The starting design is an antibody Fv that sits against the phage tail assembly chaperone protein (E, or 41 or 14) of Aureimonas phyllosphaerae, mainly through its light-chain loops and CDR-H3.

Target: MRIDFTRTLQSINGVPLALEVNEDGTVKTPATLGSVATTAVMAPRVVNGETQAASGPEALRALSLSLRIYEATEPLEITAEDVVYLKERIAEHWTLPIVVGRAWQMLEGA

Starting design: VH: QVQLVQSGAEVKKPGASVKVSCKASGYTFTGYDMHWVRQAPGQGLEWIGKIDPGNDETHFNQKFEDRATLTVDRSTSTVYMELSSLRSEDTAVYYCAKITLLEPDYWGQGTTVTVSS VL: DIQMTQSPSSLSASVGDRVTITCRTSGNKTTVIAWYQQKPGKAPKLLIYNTDELEDAVPSRFSGSGSGTDYTLTISSLQPEDFATYYCQHYGSKSITFGGGTKVEIK

Predicted complex (target, then binder):
Amino acid sequence: MRIDFTRTLQSINGVPLALEVNEDGTVKTPATLGSVATTAVMAPRVVNGETQAASGPEALRALSLSLRIYEATEPLEITAEDVVYLKERIAEHWTLPIVVGRAWQMLEGA
Amino acid sequence: QVQLVQSGAEVKKPGASVKVSCKASGYTFTGYDMHWVRQAPGQGLEWIGKIDPGNDETHFNQKFEDRATLTVDRSTSTVYMELSSLRSEDTAVYYCAKITLLEPDYWGQGTTVTVSS
Amino acid sequence: DIQMTQSPSSLSASVGDRVTITCRTSGNKTTVIAWYQQKPGKAPKLLIYNTDELEDAVPSRFSGSGSGTDYTLTISSLQPEDFATYYCQHYGSKSITFGGGTKVEIK
Repeated sequence: MRIDFTRTLQSINGVPLALEVNEDGTVKTPATLGSVATTAVMAPRVVNGETQAASGPEALRALSLSLRIYEATEPLEITAEDVVYLKERIAEHWTLPIVVGRAWQMLEGA
Repeated sequence: QVQLVQSGAEVKKPGASVKVSCKASGYTFTGYDMHWVRQAPGQGLEWIGKIDPGNDETHFNQKFEDRATLTVDRSTSTVYMELSSLRSEDTAVYYCAKITLLEPDYWGQGTTVTVSS
Repeated sequence: DIQMTQSPSSLSASVGDRVTITCRTSGNKTTVIAWYQQKPGKAPKLLIYNTDELEDAVPSRFSGSGSGTDYTLTISSLQPEDFATYYCQHYGSKSITFGGGTKVEIK
């Protein structure tokens, strides 16, 4: 699948979601599919309130995928297995429906 | 499930110090700032400051800069707020809170601090 | 040093009324704000984030809007459980600021 990781996530009314703000509260960094996805796969997993260590293979997978997403300026070809992986990690890390829902839509080709 | 559990109520005399604890669970403690907010009786919310538990970096409301100290114990996932040189106007409920832009807020139950002669 | 001017400081309303609370920032550019509800003896509860997004499980009668310096929280049809104090909050990268609060009381 070819996925554009530079797409911005938007509120239900079409306003870009803010990932970072400046001290004056203006938007510094809007949330993108890429930033939301890479934040999720690089975050430690939490199970029953406890941070879990990543295995070597999982850490390598997360890093390799994150670097490809970070470097992409055009739609990136990713496998169906990687789409499933990204959807799972995004839903584990992010809890707000607007963030998870927008990211899942984009990963499903909408 | 994220929980923030604070230490119990305190009664102090003017000029003393108070130290309130906030124990966090259910999330990666070092990954998020912890904020402190107080509310005097009948008054609004007042931000005191925040600490990054990962690197101990702090930022304070200028009003509290000289009297407030924030510290962490990473081994117990606990943040401490100490306020020195207490006055009667410091009587308030003190909250710890996990406040972020694109994630849910979580607030401690509050700790009542009473400063009276 | 962003200041938040919230109005009114209090209001009385009946069940079913439309209630509007305003918050004005001291800046001159569009920012990101939040709205909180607080009931006596309880910690504040986040209602709205990113200016206009409802927090999970918040009833759809609540809405947020605004840009530039002027922001509003609207309750389209006030319910008995909505009598509370409401606060706006401004986000900065290093600090946050709360508005002075609006107490919504039953008429």

Numbering is sequential along each chain. CDR-L1 and CDR-L3 hold the target loop from N22 to T26, CDR-L2 lies along target S11 to A18, and CDR-H3 bridges target L17 to V21 and the patch around W94 and L96. All structures and effects on binding here are computed, not measured. Each step is compared with the reference, the best design so far.

## Step 1: heavy-chain L102->F

Heavy-chain L102 rests against target L17, A18 and L19. What does an aromatic ring do here?

Prediction: A large loss, so leucine stays. The variant cannot be placed reliably on the target, leaving no contacts to interpret. The rigid ring may be too bulky for this site.

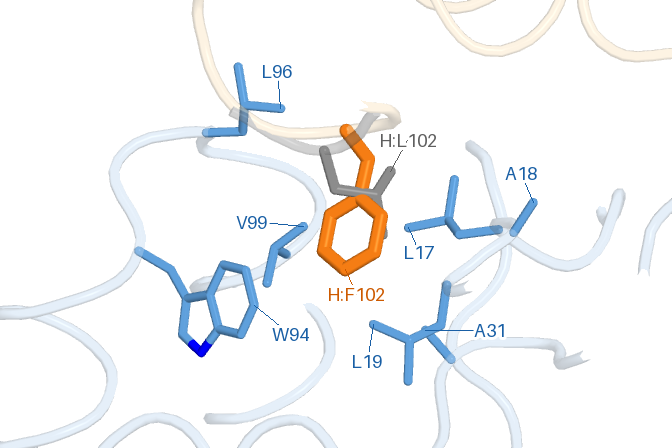
Heavy-chain L102->F near target L17, A18, L19 and W94, with the old side chain gray, the new one orange and target residues blue. Dashes in these pictures mark polar contacts in a single prediction; the text goes by what most predictions agree on, which may be fewer bonds.

## Step 2: heavy-chain Y27->Q

Heavy-chain Y27 only grazes target V46. Does glutamine change anything?

Prediction: Binding is about the same, and Y27 stays. Glutamine finds no lasting contact, and small shifts elsewhere have no net effect. The position seems peripheral.

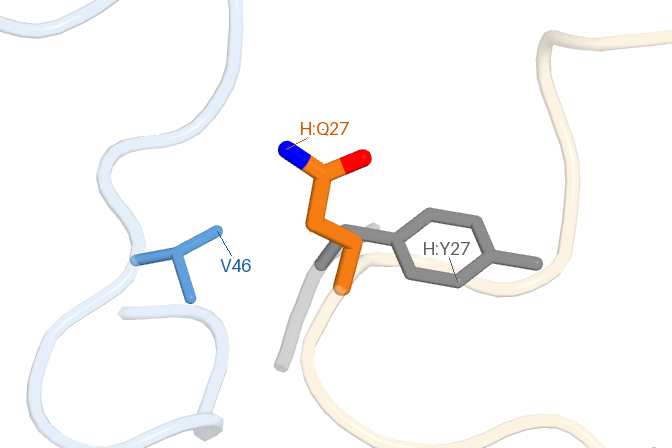
Heavy-chain Y27->Q beside target V46.

## Step 3: light-chain Y49->F

Light-chain Y49, a framework residue, lies against target L96 and I98. What follows from removing its hydroxyl?

Prediction: The replacement is predicted to stabilize the complex and enters the reference. Phenylalanine keeps both contacts, and light-chain S93 gains packing against target N22. The two aliphatic partners probably prefer a wholly nonpolar ring.

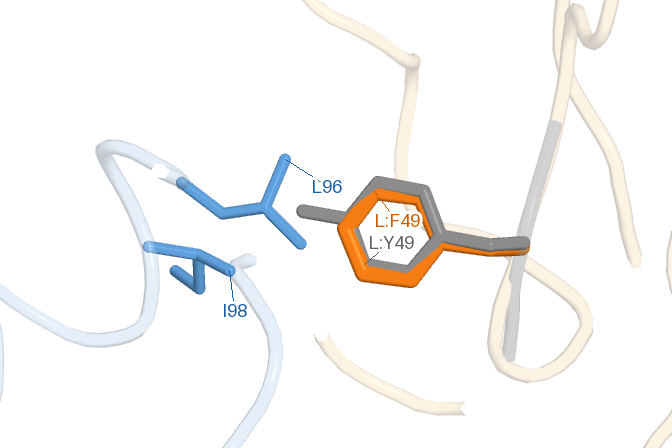
Light-chain Y49->F with target L96 and I98.

## Step 4: light-chain D56->L

Light-chain D56 scarcely reaches target P97. How does leucine compare?

Prediction: This is a better predicted binder and becomes the reference. Leucine meets target L96 and P97. In this design, covering the edge of the hydrophobic patch plausibly helps.

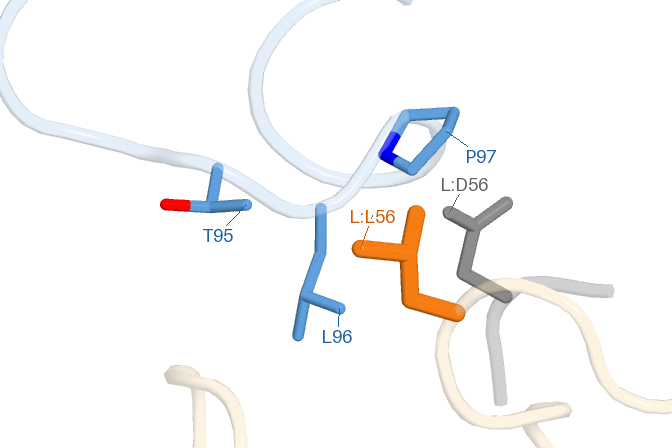
Light-chain D56->L with target T95, L96 and P97.

## Step 5: light-chain S95->H

Light-chain S95 hydrogen-bonds to target E23. What happens with the larger histidine?

Prediction: The score hardly moves, so serine remains. Histidine keeps the bond and adds packing and a backbone hydrogen bond to E23. The contacts do not explain why this brings no gain.

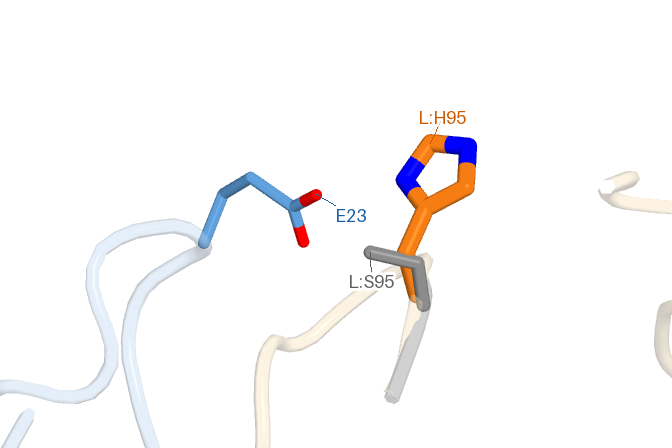
Light-chain S95->H beside target E23.

## Step 6: light-chain D52->N

Light-chain D52 hydrogen-bonds to target S11 and touches V15. What does its neutral counterpart do?

Prediction: The variant is inferior by the score and is dropped. Asparagine only brushes target S11, N13 and V15. Light-chain N50, S93 and K94 also lose hydrogen bonds, although K94 gains a salt bridge to target E23. The carboxylate is probably the better acceptor for anchoring this loop.

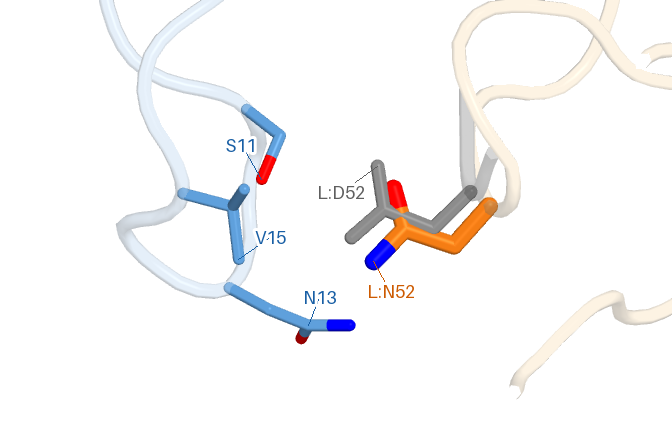
Light-chain D52->N with target S11, N13 and V15.

## Step 7: light-chain G92->D

Light-chain G92 lightly touches target V21, N22 and E23. What comes of adding an acidic side chain?

Prediction: It is predicted to destabilize the complex, so glycine stays. Aspartate contacts target E23, which gains a salt bridge to light-chain K94, but light-chain V32, H90 and S93 lose hydrogen bonds to the target loop. Crowding or repulsion beside this acidic loop may be responsible.

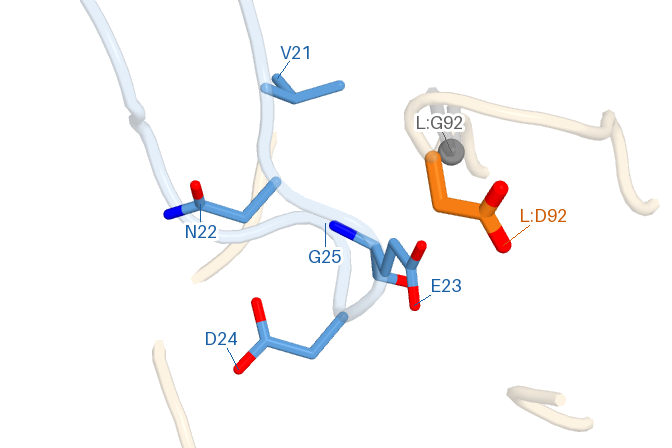
Light-chain G92->D with target V21 through G25.

## Step 8: light-chain K94->R

Light-chain K94 hydrogen-bonds through its backbone to target E23. Does the choice of basic side chain matter?

Prediction: Neither gain nor loss, and lysine is kept. Arginine retains the bond and adds packing against E23. A backbone bond presumably works with either side chain.

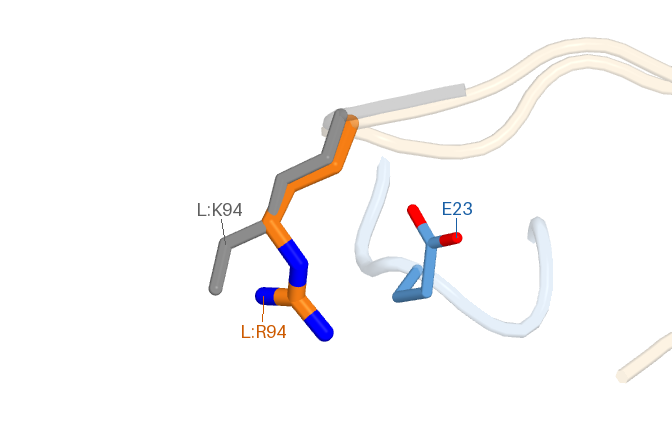
Light-chain K94->R beside target E23.

## Step 9: light-chain N50->Y

Light-chain N50 hydrogen-bonds to the backbone of target P16 and A18 and touches L17. How does tyrosine fare?

Prediction: It makes a poorer predicted binder, and N50 stays. Tyrosine lies against target L17 and A18 and keeps the A18 bond, but loses the one to P16. Contacts shift elsewhere, with heavy-chain P104 and light-chain K29 and T31 losing packing. Compact asparagine likely fits the target backbone without displacing other parts of the interface.

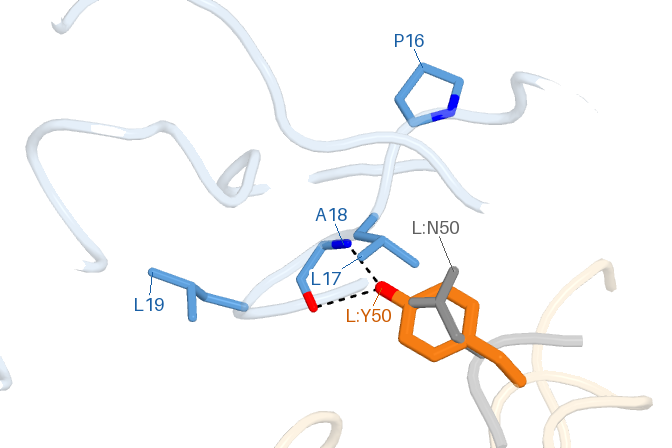
Light-chain N50->Y with target P16 through L19.

## Step 10: heavy-chain E103->M

Heavy-chain E103 leans on target W94. What does methionine do in its place?

Prediction: The variant is superior by the score and becomes the reference. Methionine contacts both target H93 and W94. Heavy-chain L102 now reaches W94 too, and light-chain D52 bonds to target N13, while heavy-chain P104 leaves target T95. A flexible nonpolar chain probably suits these rings better than a carboxylate.

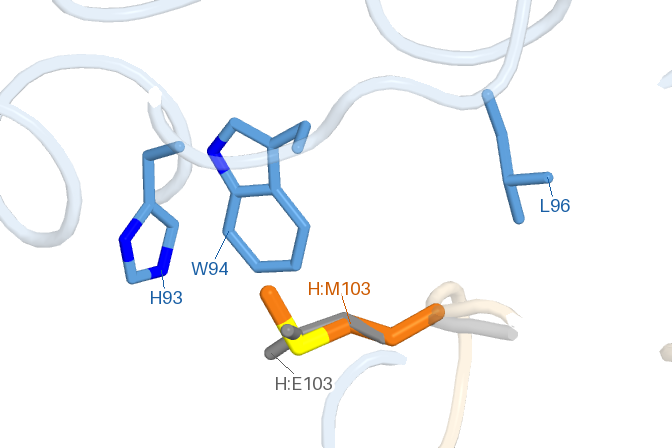
Heavy-chain E103->M with target H93, W94 and L96.

## Step 11: light-chain T30->S

Light-chain T30 makes glancing contact with target T26. Does its methyl group count?

Prediction: Binding is essentially unchanged, so threonine remains. Serine touches T26 just as lightly, suggesting that the methyl contributes little.

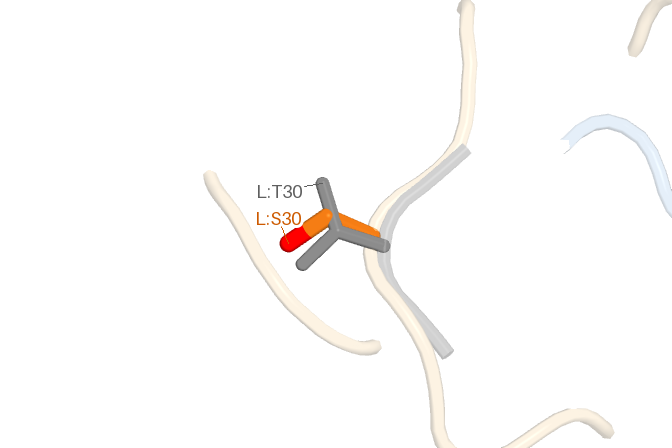
Light-chain T30->S, with no target residue near enough to draw.

## Step 12: light-chain L56->D

Light-chain L56 covers target L96 and P97. What if the original aspartate returns?

Prediction: The two are about level by the score, and leucine stays. Aspartate again only skims target P97. The contacts do not explain the difference from step 4; perhaps this packing matters less once heavy-chain M103 is present.

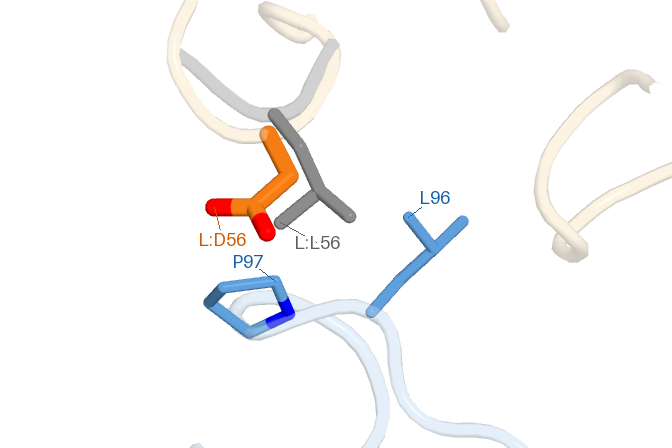
Light-chain L56->D with target L96 and P97.

## Step 13: heavy-chain L101->W

Heavy-chain L101 sits against target E20 and V21. What is the effect of tryptophan?

Prediction: A predicted loss, so leucine is retained. Tryptophan keeps V21 but gives up E20. The broad indole may follow this strand less closely than leucine does.

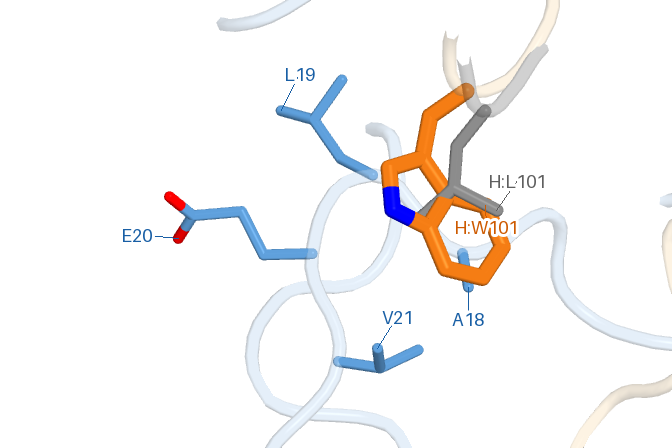
Heavy-chain L101->W with target A18 through V21.

## Step 14: light-chain K94->R

Light-chain K94 now rests against target E23 as well as bonding to it through the backbone. How does arginine fare in this reference?

Prediction: Again there is no appreciable change, and lysine stays. Arginine makes the same contacts, so the two appear interchangeable.

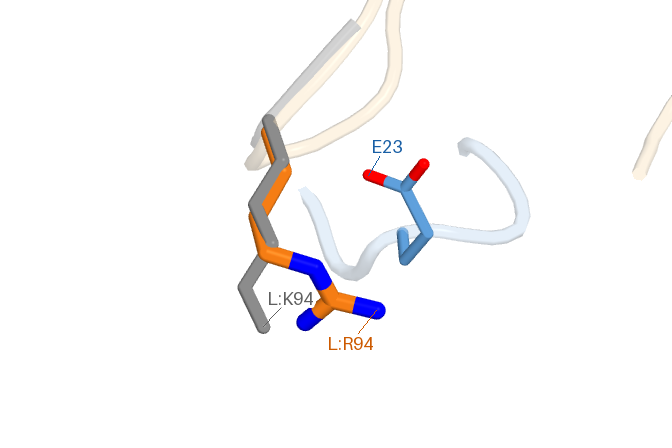
Light-chain K94->R next to target E23.

## Step 15: light-chain Y91->I

Light-chain Y91 is only marginally in contact with target V21, N22 and G25. What does a branched aliphatic side chain do?

Prediction: It gives a comparable predicted binder, leaving the reference unchanged. Isoleucine makes the same faint contacts, so the ring probably adds little.

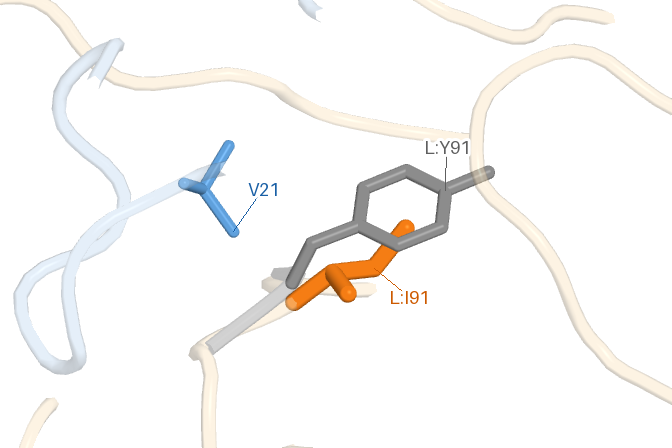
Light-chain Y91->I beside target V21.

## Step 16: heavy-chain M103->D

Heavy-chain M103 lies against target H93 and W94. How does aspartate compare?

Prediction: The replacement is predicted to destabilize the complex, so methionine stays. Aspartate only grazes target W94 and L96. Hydrogen bonds from heavy-chain T28 to target T51 and from light-chain D52 to target N13 disappear. Both acidic residues trail methionine here, suggesting a need for nonpolar reach.

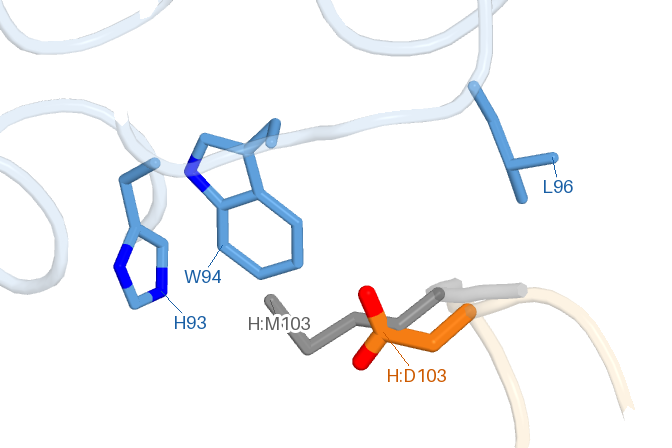
Heavy-chain M103->D with target H93, W94 and L96.

## What the predictions favor

The best design combines light-chain Y49->F and D56->L with heavy-chain E103->M. It is a far better predicted binder than the start, with a confidently modelled interface.

Final design: VH: QVQLVQSGAEVKKPGASVKVSCKASGYTFTGYDMHWVRQAPGQGLEWIGKIDPGNDETHFNQKFEDRATLTVDRSTSTVYMELSSLRSEDTAVYYCAKITLLMPDYWGQGTTVTVSS VL: DIQMTQSPSSLSASVGDRVTITCRTSGNKTTVIAWYQQKPGKAPKLLIFNTDELELAVPSRFSGSGSGTDYTLTISSLQPEDFATYYCQHYGSKSITFGGGTKVEIK

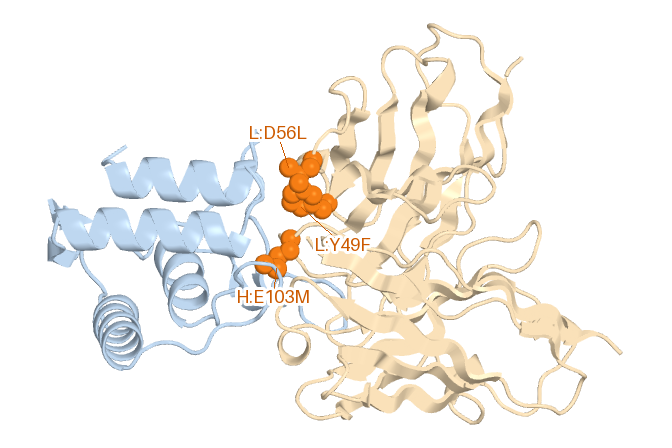
The final complex, with the target pale blue, the binder pale orange and side chains that differ from the start as orange spheres.

Against target H93 to I98, the predictions favor nonpolar side chains: methionine at heavy-chain 103, phenylalanine at light-chain 49 and, less certainly, leucine at light-chain 56. Along target L17 to V21, they favor leucine at heavy-chain 101 and 102.

The polar contacts favor compact residues: light-chain N50 for the target backbone, and light-chain D52 for target S11 and N13. The acidic target loop is held largely by hydrogen bonds involving backbone, and the replacements tried at light-chain 91, 94 and 95 bring no predicted gain.

The predictions argue against bulky aromatics at light-chain 50, heavy-chain 101 and especially heavy-chain 102, against acidic residues at heavy-chain 103 or in place of light-chain G92, and against neutralizing light-chain D52.